# Designing an antibody against the FDX-ACB domain of mitochondrial phenylalanine-tRNA ligase

Our target is the FDX-ACB domain of human mitochondrial phenylalanine-tRNA ligase, the enzyme that loads phenylalanine onto its tRNA. The site is a largely helical surface, with a hydrophobic patch bordered by polar residues and loops.

Target sequence: SKYPAVINDISFWLPSENYAENDFYDLVRTIGGDLVEKVDLIDKFVHPKTHKTSHCYRITYRHMERTLSQREVRHIHQALQEAAVQLLGVEGR

Starting antibody Fv: VH: QVQLVQSGAEVKKPGASVKVSCKAFGYIFTRYSLHWVRQAPGQGLEWVGWIRPGTGSTRYAQKFQGRVTMTRDTSISTAYMELSRLRSDDTAVYYCARVSRRTLLGLDSWGQGTMVTVSS VL: DIQMTQSPSSVSASVGDRVTIACQASQYIQTLLNWYQQRPGKAPQLLIYKASSLHSGVPSRFSGSGSGTDFTLTINSLQPEDFATYYCQQVLLSPSTFGGGTKLEIK

This is the structural model for those sequences.
Amino acid sequence: SKYPAVINDISFWLPSENYAENDFYDLVRTIGGDLVEKVDLIDKFVHPKTHKTSHCYRITYRHMERTLSQREVRHIHQALQEAAVQLLGVEGR
Amino acid sequence: QVQLVQSGAEVKKPGASVKVSCKAFGYIFTRYSLHWVRQAPGQGLEWVGWIRPGTGSTRYAQKFQGRVTMTRDTSISTAYMELSRLRSDDTAVYYCARVSRRTLLGLDSWGQGTMVTVSS
Amino acid sequence: DIQMTQSPSSVSASVGDRVTIACQASQYIQTLLNWYQQRPGKAPQLLIYKASSLHSGVPSRFSGSGSGTDFTLTINSLQPEDFATYYCQQVLLSPSTFGGGTKLEIK
Repeated sequence: SKYPAVINDISFWLPSENYAENDFYDLVRTIGGDLVEKVDLIDKFVHPKTHKTSHCYRITYRHMERTLSQREVRHIHQALQEAAVQLLGVEGR
Repeated sequence: QVQLVQSGAEVKKPGASVKVSCKAFGYIFTRYSLHWVRQAPGQGLEWVGWIRPGTGSTRYAQKFQGRVTMTRDTSISTAYMELSRLRSDDTAVYYCARVSRRTLLGLDSWGQGTMVTVSS
Repeated sequence: DIQMTQSPSSVSASVGDRVTIACQASQYIQTLLNWYQQRPGKAPQLLIYKASSLHSGVPSRFSGSGSGTDFTLTINSLQPEDFATYYCQQVLLSPSTFGGGTKLEIK
């Protein structure tokens, strides 16, 4: 696509059990649909004292036919953040 | 298979509080968020908020912020919604309902509803 | 908040008719729209999620379409059990909001 990308990161603490990266990728595809070009896991961190694991994902939003507005990307990204907490049990960071 | 069973009808006076329970059967309670939705007599559906029982995380509609508290007891697979400082326009049937990843944020199983009547 | 406007508020139709119910969002919601059926005295039941996906056990005479701000629910070959009120719901932004409902009455 020749239209510009909008890049947004999402970071969260994983639940103590039952988290799989593919569940997050599936959620991003479901909420973002055709607006998501790719999702990259860009950081993993294990807290040395609590042993909680944090992941950071970078989401590249791009449309094949038009330029995305900041508002629509912000809304999709916010929906994704809330859905991850609600459906996957993550804790926002 | 999935079943949500709510507590019985309540009659309250203005200014009181009510706590409605929702007991879950047939699925792993901690893996799915539960939503609360109310319906005043003869009116449409109004979203109140959600709780994720595994973490206790909640989100409330702004209209109810400060008056609603959603909690759960995972040992008995039961969620609760407490609404304080009741007014007559809080009279409604209160439903709990589950979402799952398959239906994204669709409310795919509903409790039978709990009628809360607020009258002086 | 995202306002959801349903039309019509009520409709009368005969068994066998095709009925279309519209739902309009006040801003872009992509396809994050659900449809529910509520029979008198009963809890709502999920019919359609993500604008067009049929929930398990829902008859194929129900279909949904739309994206962005304009959505429709279509019931082909209306049956007596379809007498109910229908609600749309947006699930993009908190607070999640429902349309005002469309009451389907059988002539």

All structures and binding outcomes here are computed, not measured. Numbering is sequential along each chain. Antibody residues carry VH or VL, and unlabelled residues are the target's.

At the start, VH S33, H35, W50 and R52 surround the target's Q86, while VL lies against T30, I31 and the helix bearing I76 and A79.

1. We begin with VL Q30M, replacing a glutamine that hydrogen-bonds to the backbone of I31. The model reports unaltered binding. Methionine rests against I31 and I76, so nonpolar contact may make up for the lost bond. We keep the starting design.

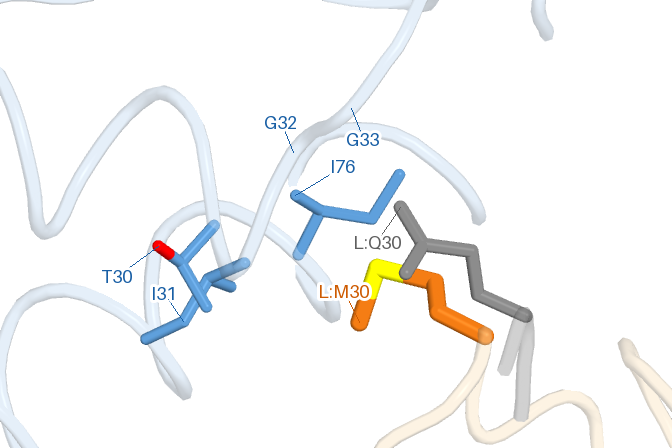
VL Q30M near I31 and I76, with the old side chain gray, the new one orange and target residues blue. Here and below, any dashes link polar atoms that lie close in one sampled model; the discussion ignores those that don't recur across predictions.

2. Next is VH R101V/L104V. The arginine forms a salt bridge with D23 and lies along L87 and L88, while the leucine touches T30. There is reason to expect weaker binding. The valines keep L87 and T30, but VH 101 no longer reaches D23 or L88. Shorter reach may be the cost, though we cannot separate the mutations.

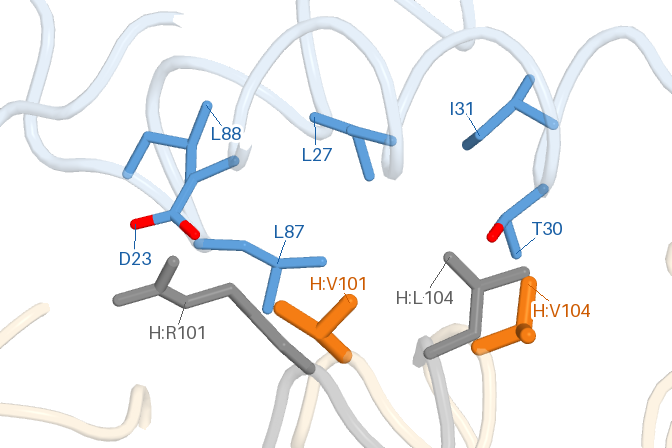
VH R101V/L104V with D23, T30, L87 and L88.

3. VH R101K changes only that partner of D23. In this variant, predicted recognition of the target about equals that of the start. Lysine only grazes D23, while VH V99 picks up L87 and VH R52 picks up L88. The salt bridge therefore seems dispensable, at least when neighbors adjust.

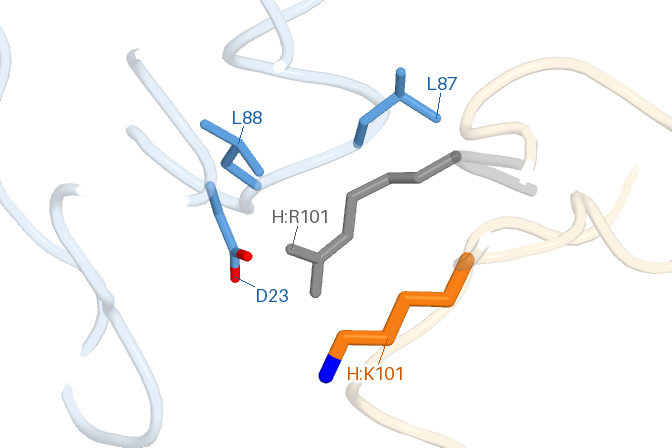
VH R101K with D23, L87 and L88.

4. Now take VH R52P/R101K with VL L32V/L92F. The arginines contact Q86 and G89, and D23, L87 and L88, respectively; the leucines cover I31, I76 and A79. The predicted effect on binding is neutral. Lysine bridges to D23 and both VL replacements keep their partners. Contacts with Q86 thin out, perhaps offset by a new salt bridge from VH R31 to E17.

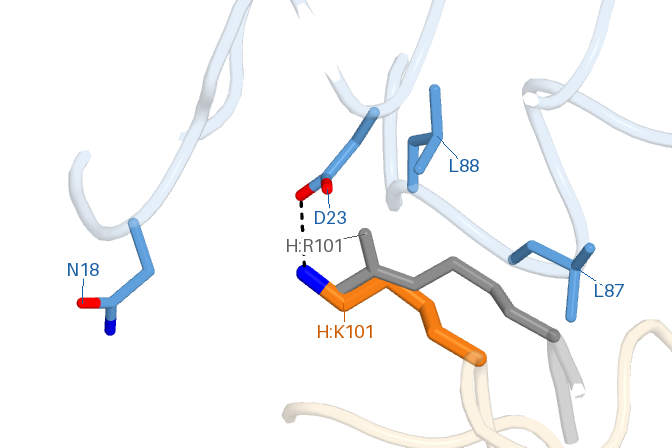
VH R101K with N18, D23, L87 and L88.

5. This design combines VH R52H/S100V with VL Q30T/S96L. The arginine and glutamine bond to the backbones of Q86 and I31, and the serines make little or no contact. Modelled binding comes out essentially unaltered. Histidine still meets Q86 and G89, and VH R101 gains a salt bridge to D26. Both original backbone bonds appear replaceable.

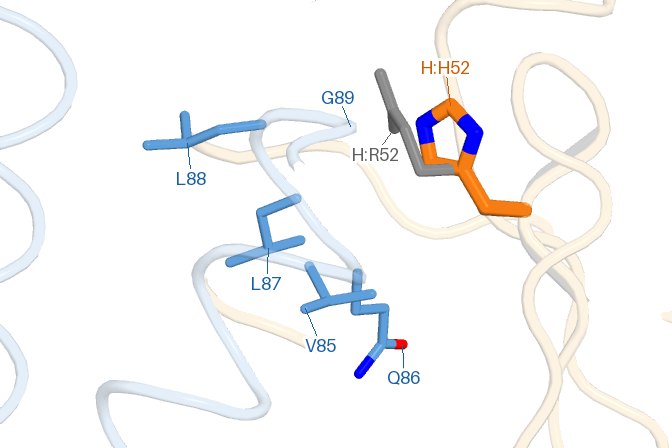
VH R52H with V85, Q86 and G89.

6. VH S57T with VL Q30S changes a serine that brushes V85 and the glutamine bonded to I31. We expect binding to be neither stronger nor weaker. Both new side chains only skim the target, which suggests that these positions contribute little.

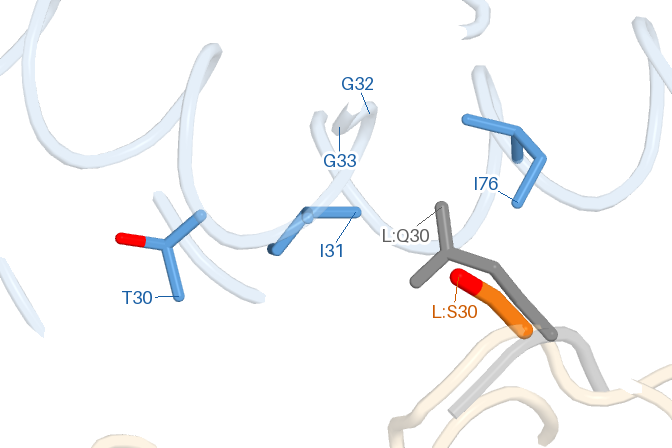
VL Q30S with I31 and I76.

7. Consider VH R52T/R101K with VL Q30G/S96R. The first three positions engage Q86, D23 and I31, respectively, and the serine has no regular partner. Predicted recognition matches the start. Threonine meets V85 and Q86, lysine keeps D23, glycine loses contact, and VL R96 bridges to E82. Gains and losses may simply cancel.

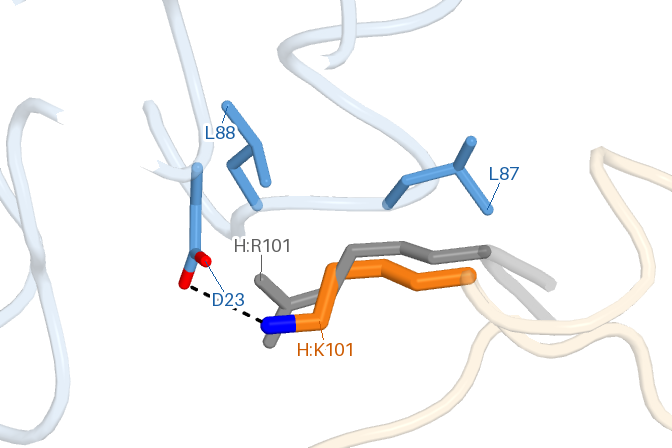
VH R101K beside D23, L87 and L88.

8. VL Y28L/Q30Y replaces a tyrosine that grazes L35, along with the glutamine bonded to I31. The predicted effect, judged against the start, is a reduction in binding. VL Y30 reaches L35 and I76, but VL L92 loses I76 and A79. The new ring may crowd that neighbor, although either mutation could contribute.

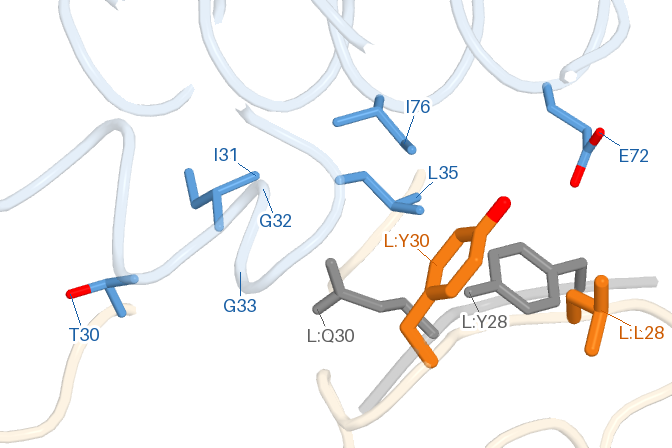
VL Y28L/Q30Y with I31, L35, E72 and I76.

9. VH L104S/L105T comes with VL Y28E/Q30H. The leucines sit against T30 and L87, and the VL residues lie by L35 and I31. The model reports impaired binding. The antibody adopts a different pose, with VH S104 and VL E28 out of contact and VL H30 against T30 and I31. Putting polar residues opposite a hydrophobic patch is a plausible cause, but the shift complicates that reading.

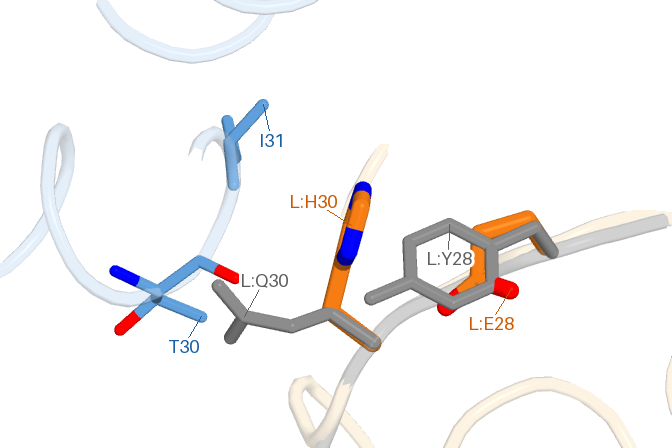
VL Y28E/Q30H with T30 and I31, the old binder overlaid on the new pose.

10. VH L104F enlarges the leucine that touches T30. There is reason to expect about the same binding. Phenylalanine spreads across L27, T30, I31 and L87, so the ring fits, yet broader contact brings no clear gain here. The start remains the best design so far.

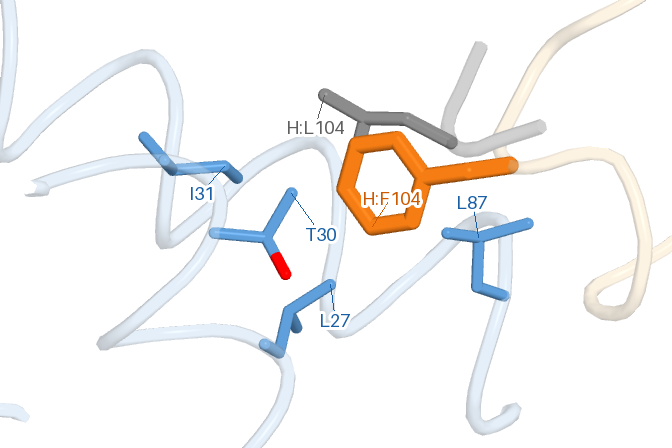
VH L104F with L27, T30, I31 and L87.

11. VH S33Q lengthens a serine that hydrogen-bonds to Q86. In this variant, predicted recognition is far poorer than at the start. Glutamine still touches Q86, but that bond disappears, as does the one from VH H35. Probably there is too little room here for a long side chain.

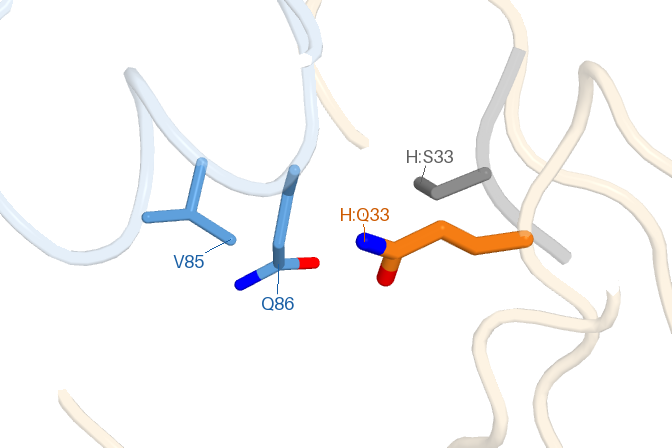
VH S33Q with V85 and Q86.

12. VH S33A/R52V changes the same serine, plus the arginine bonded to the backbone of Q86. The predicted effect on binding is an improvement. Alanine makes a backbone-to-backbone hydrogen bond with Q86, valine meets V85, and VH R31 bonds to the backbones of E17 and N18. Smaller side chains may let the loops settle closer, though neither mutation is tested alone. We carry both forward.

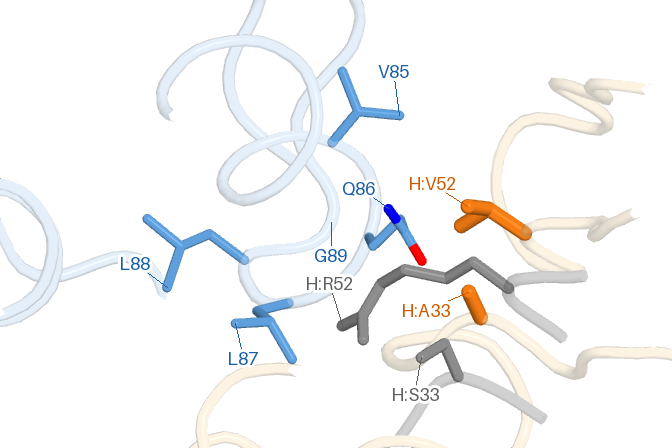
VH S33A/R52V with V85, Q86 and G89.

13. On this new background, VL L93H replaces a leucine lying against H75 and Q78. Modelled binding is about unchanged. Histidine keeps H75 but not Q78, suggesting that the latter contact matters little. We retain leucine.

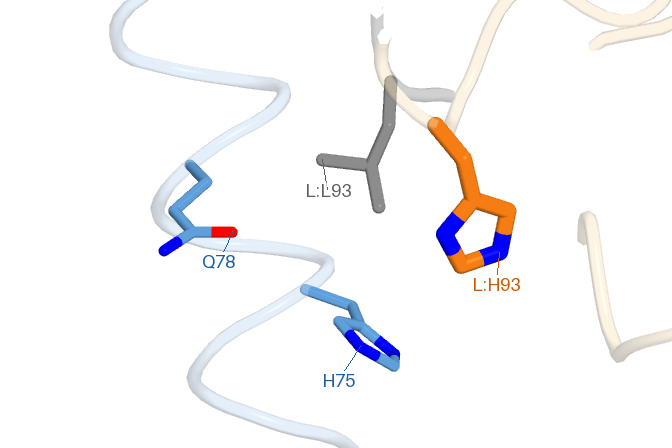
VL L93H with H75 and Q78.

14. Next, VH W50L/L105M joins VL K50Q/L93Q. The VH pair covers A83, V85, Q86 and L87, and the VL pair touches T30, H75 and Q78. We expect weaker binding than with the best design so far. VH L50 loses V85, VH M105 loses Q86, and both glutamines make only glancing contact. Several small losses probably add up.

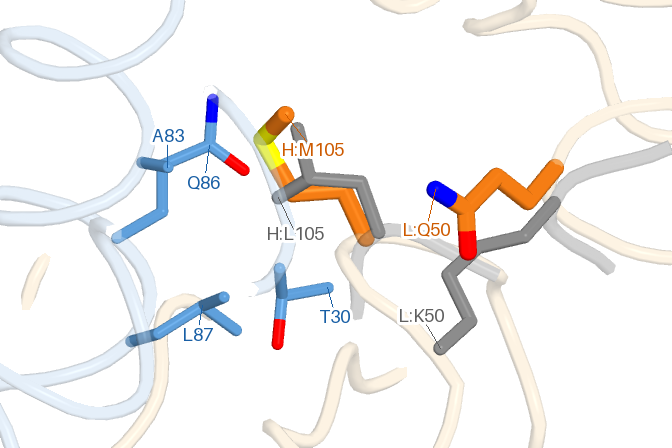
VH L105M and VL K50Q with T30, A83, Q86 and L87.

15. VH R31W replaces the arginine bonded to the backbones of E17 and N18. Predicted recognition is level with the best design so far. Tryptophan leans on N18 without those bonds, while VH R101 bonds to the backbones of N18 and L87, possibly compensating. The arginine stays.

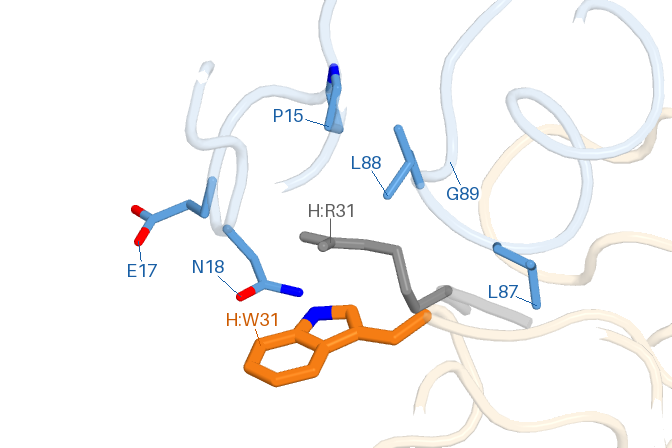
VH R31W with E17, N18 and L88.

16. VL S94K replaces a serine hydrogen-bonded to E82. The computed effect on binding is neutral. Lysine lies against E82 without forming a salt bridge, a reminder that nearby opposite charges need not pair. We keep the serine.

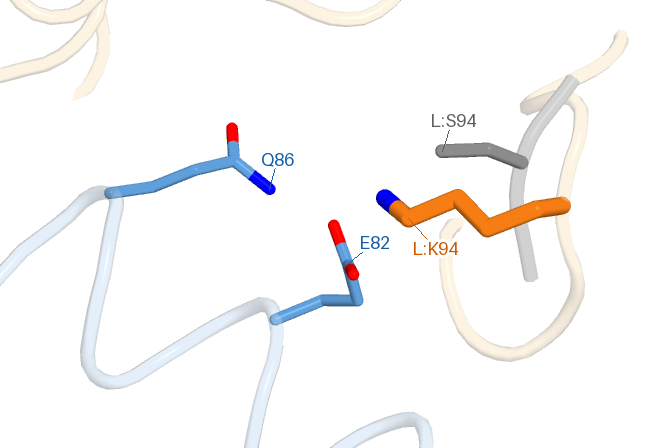
VL S94K with E82 and Q86.

17. Now VH L104F joins VL T31I/L32V/L92F. VH L104 touches T30 and I31, VL L92 touches A79, and the other two make little or no contact. The model reports improved binding. VH F104 spans L27, T30, I31 and L87, and VL F92 covers I76 and A79, while the other replacements make light contact. Together they may fill the hydrophobic patch better. All but VL T31I appeared in neutral designs on the starting background, so we cannot assign individual credit. All four go forward.

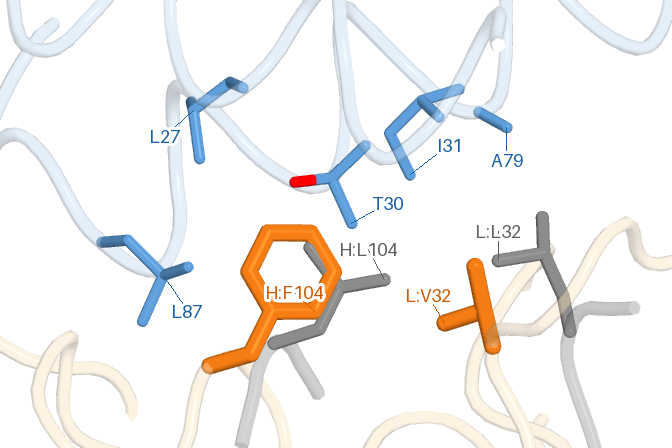
VH L104F and VL L32V with L27, T30, I31, A79 and L87.

18. VL V91T changes a valine with no lasting target contact. In this variant, predicted recognition is slightly improved over the best design so far. Threonine also stays clear of the target, so contacts do not explain the gain. We keep it.

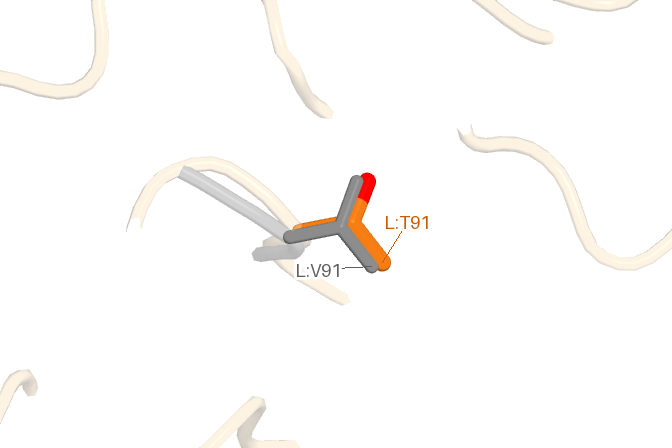
VL V91T, with no target residue close enough to draw.

19. VH T55I/L105W changes a threonine skimming G89, V90 and E91, and a leucine set against A83, Q86 and L87. The predicted effect is a reduction in binding. Isoleucine meets G89 and E91. Tryptophan keeps L87 but trades A83 and Q86 for L27, T30 and I31, and VH A33 loses its backbone bond to Q86. The large ring may disturb that fit, though the isoleucine could share the blame.

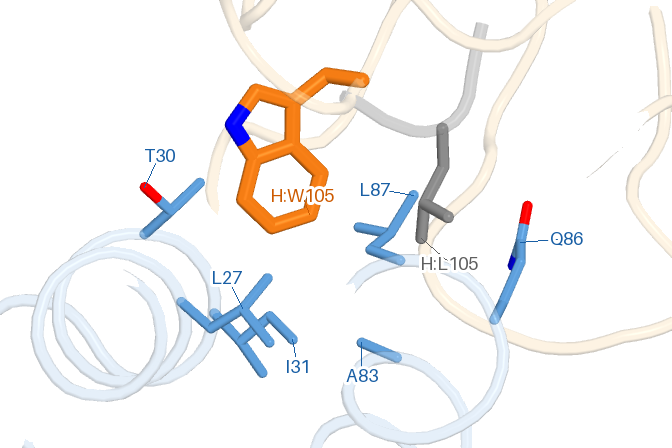
VH L105W with L27, T30, I31, A83, Q86 and L87.

The overall best is design 18, carrying VH S33A/R52V/L104F and VL T31I/L32V/V91T/L92F. It is predicted to bind far better than the start, with a confidently modelled interface.

Final design: VH: QVQLVQSGAEVKKPGASVKVSCKAFGYIFTRYALHWVRQAPGQGLEWVGWIVPGTGSTRYAQKFQGRVTMTRDTSISTAYMELSRLRSDDTAVYYCARVSRRTFLGLDSWGQGTMVTVSS VL: DIQMTQSPSSVSASVGDRVTIACQASQYIQIVLNWYQQRPGKAPQLLIYKASSLHSGVPSRFSGSGSGTDFTLTINSLQPEDFATYYCQQTFLSPSTFGGGTKLEIK

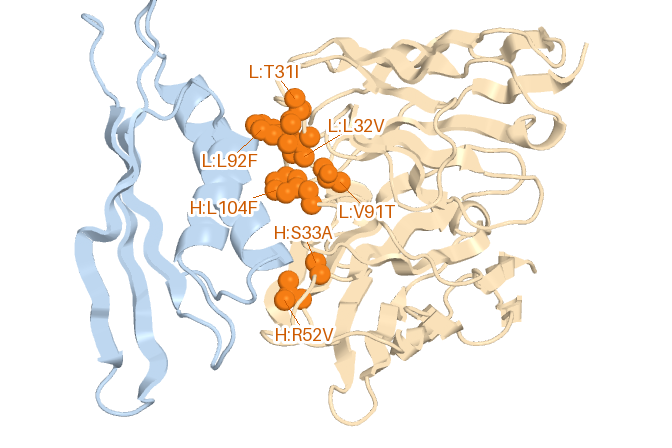
The final complex, with the target pale blue, the binder pale orange and side chains that differ from the start as orange spheres.

So what does this target want? The predictions favor a close fit around Q86, with a small residue at VH 33, a hydrogen bond from VH H35, and VH W50 and L105 alongside. Alanine at VH 33 does well when paired with a compact valine at VH 52, facing V85.

They also favor joint hydrophobic coverage of L27, I31, I76, A79 and L87, using phenylalanines at VH 104 and VL 92 together with aliphatic residues at VL 31 and 32. At the rim, arginine or lysine suits VH 101, opposite D23, but adding positive charge near E82 brings no evident gain.

Above all, the predictions argue against a long side chain such as glutamine at VH 33. With less certainty, because these mutations came in groups, they disfavor large rings at VH 105 or VL 30, shrinking VH W50, and short or polar replacements for the CDR-H3 residues that cover the hydrophobic patch.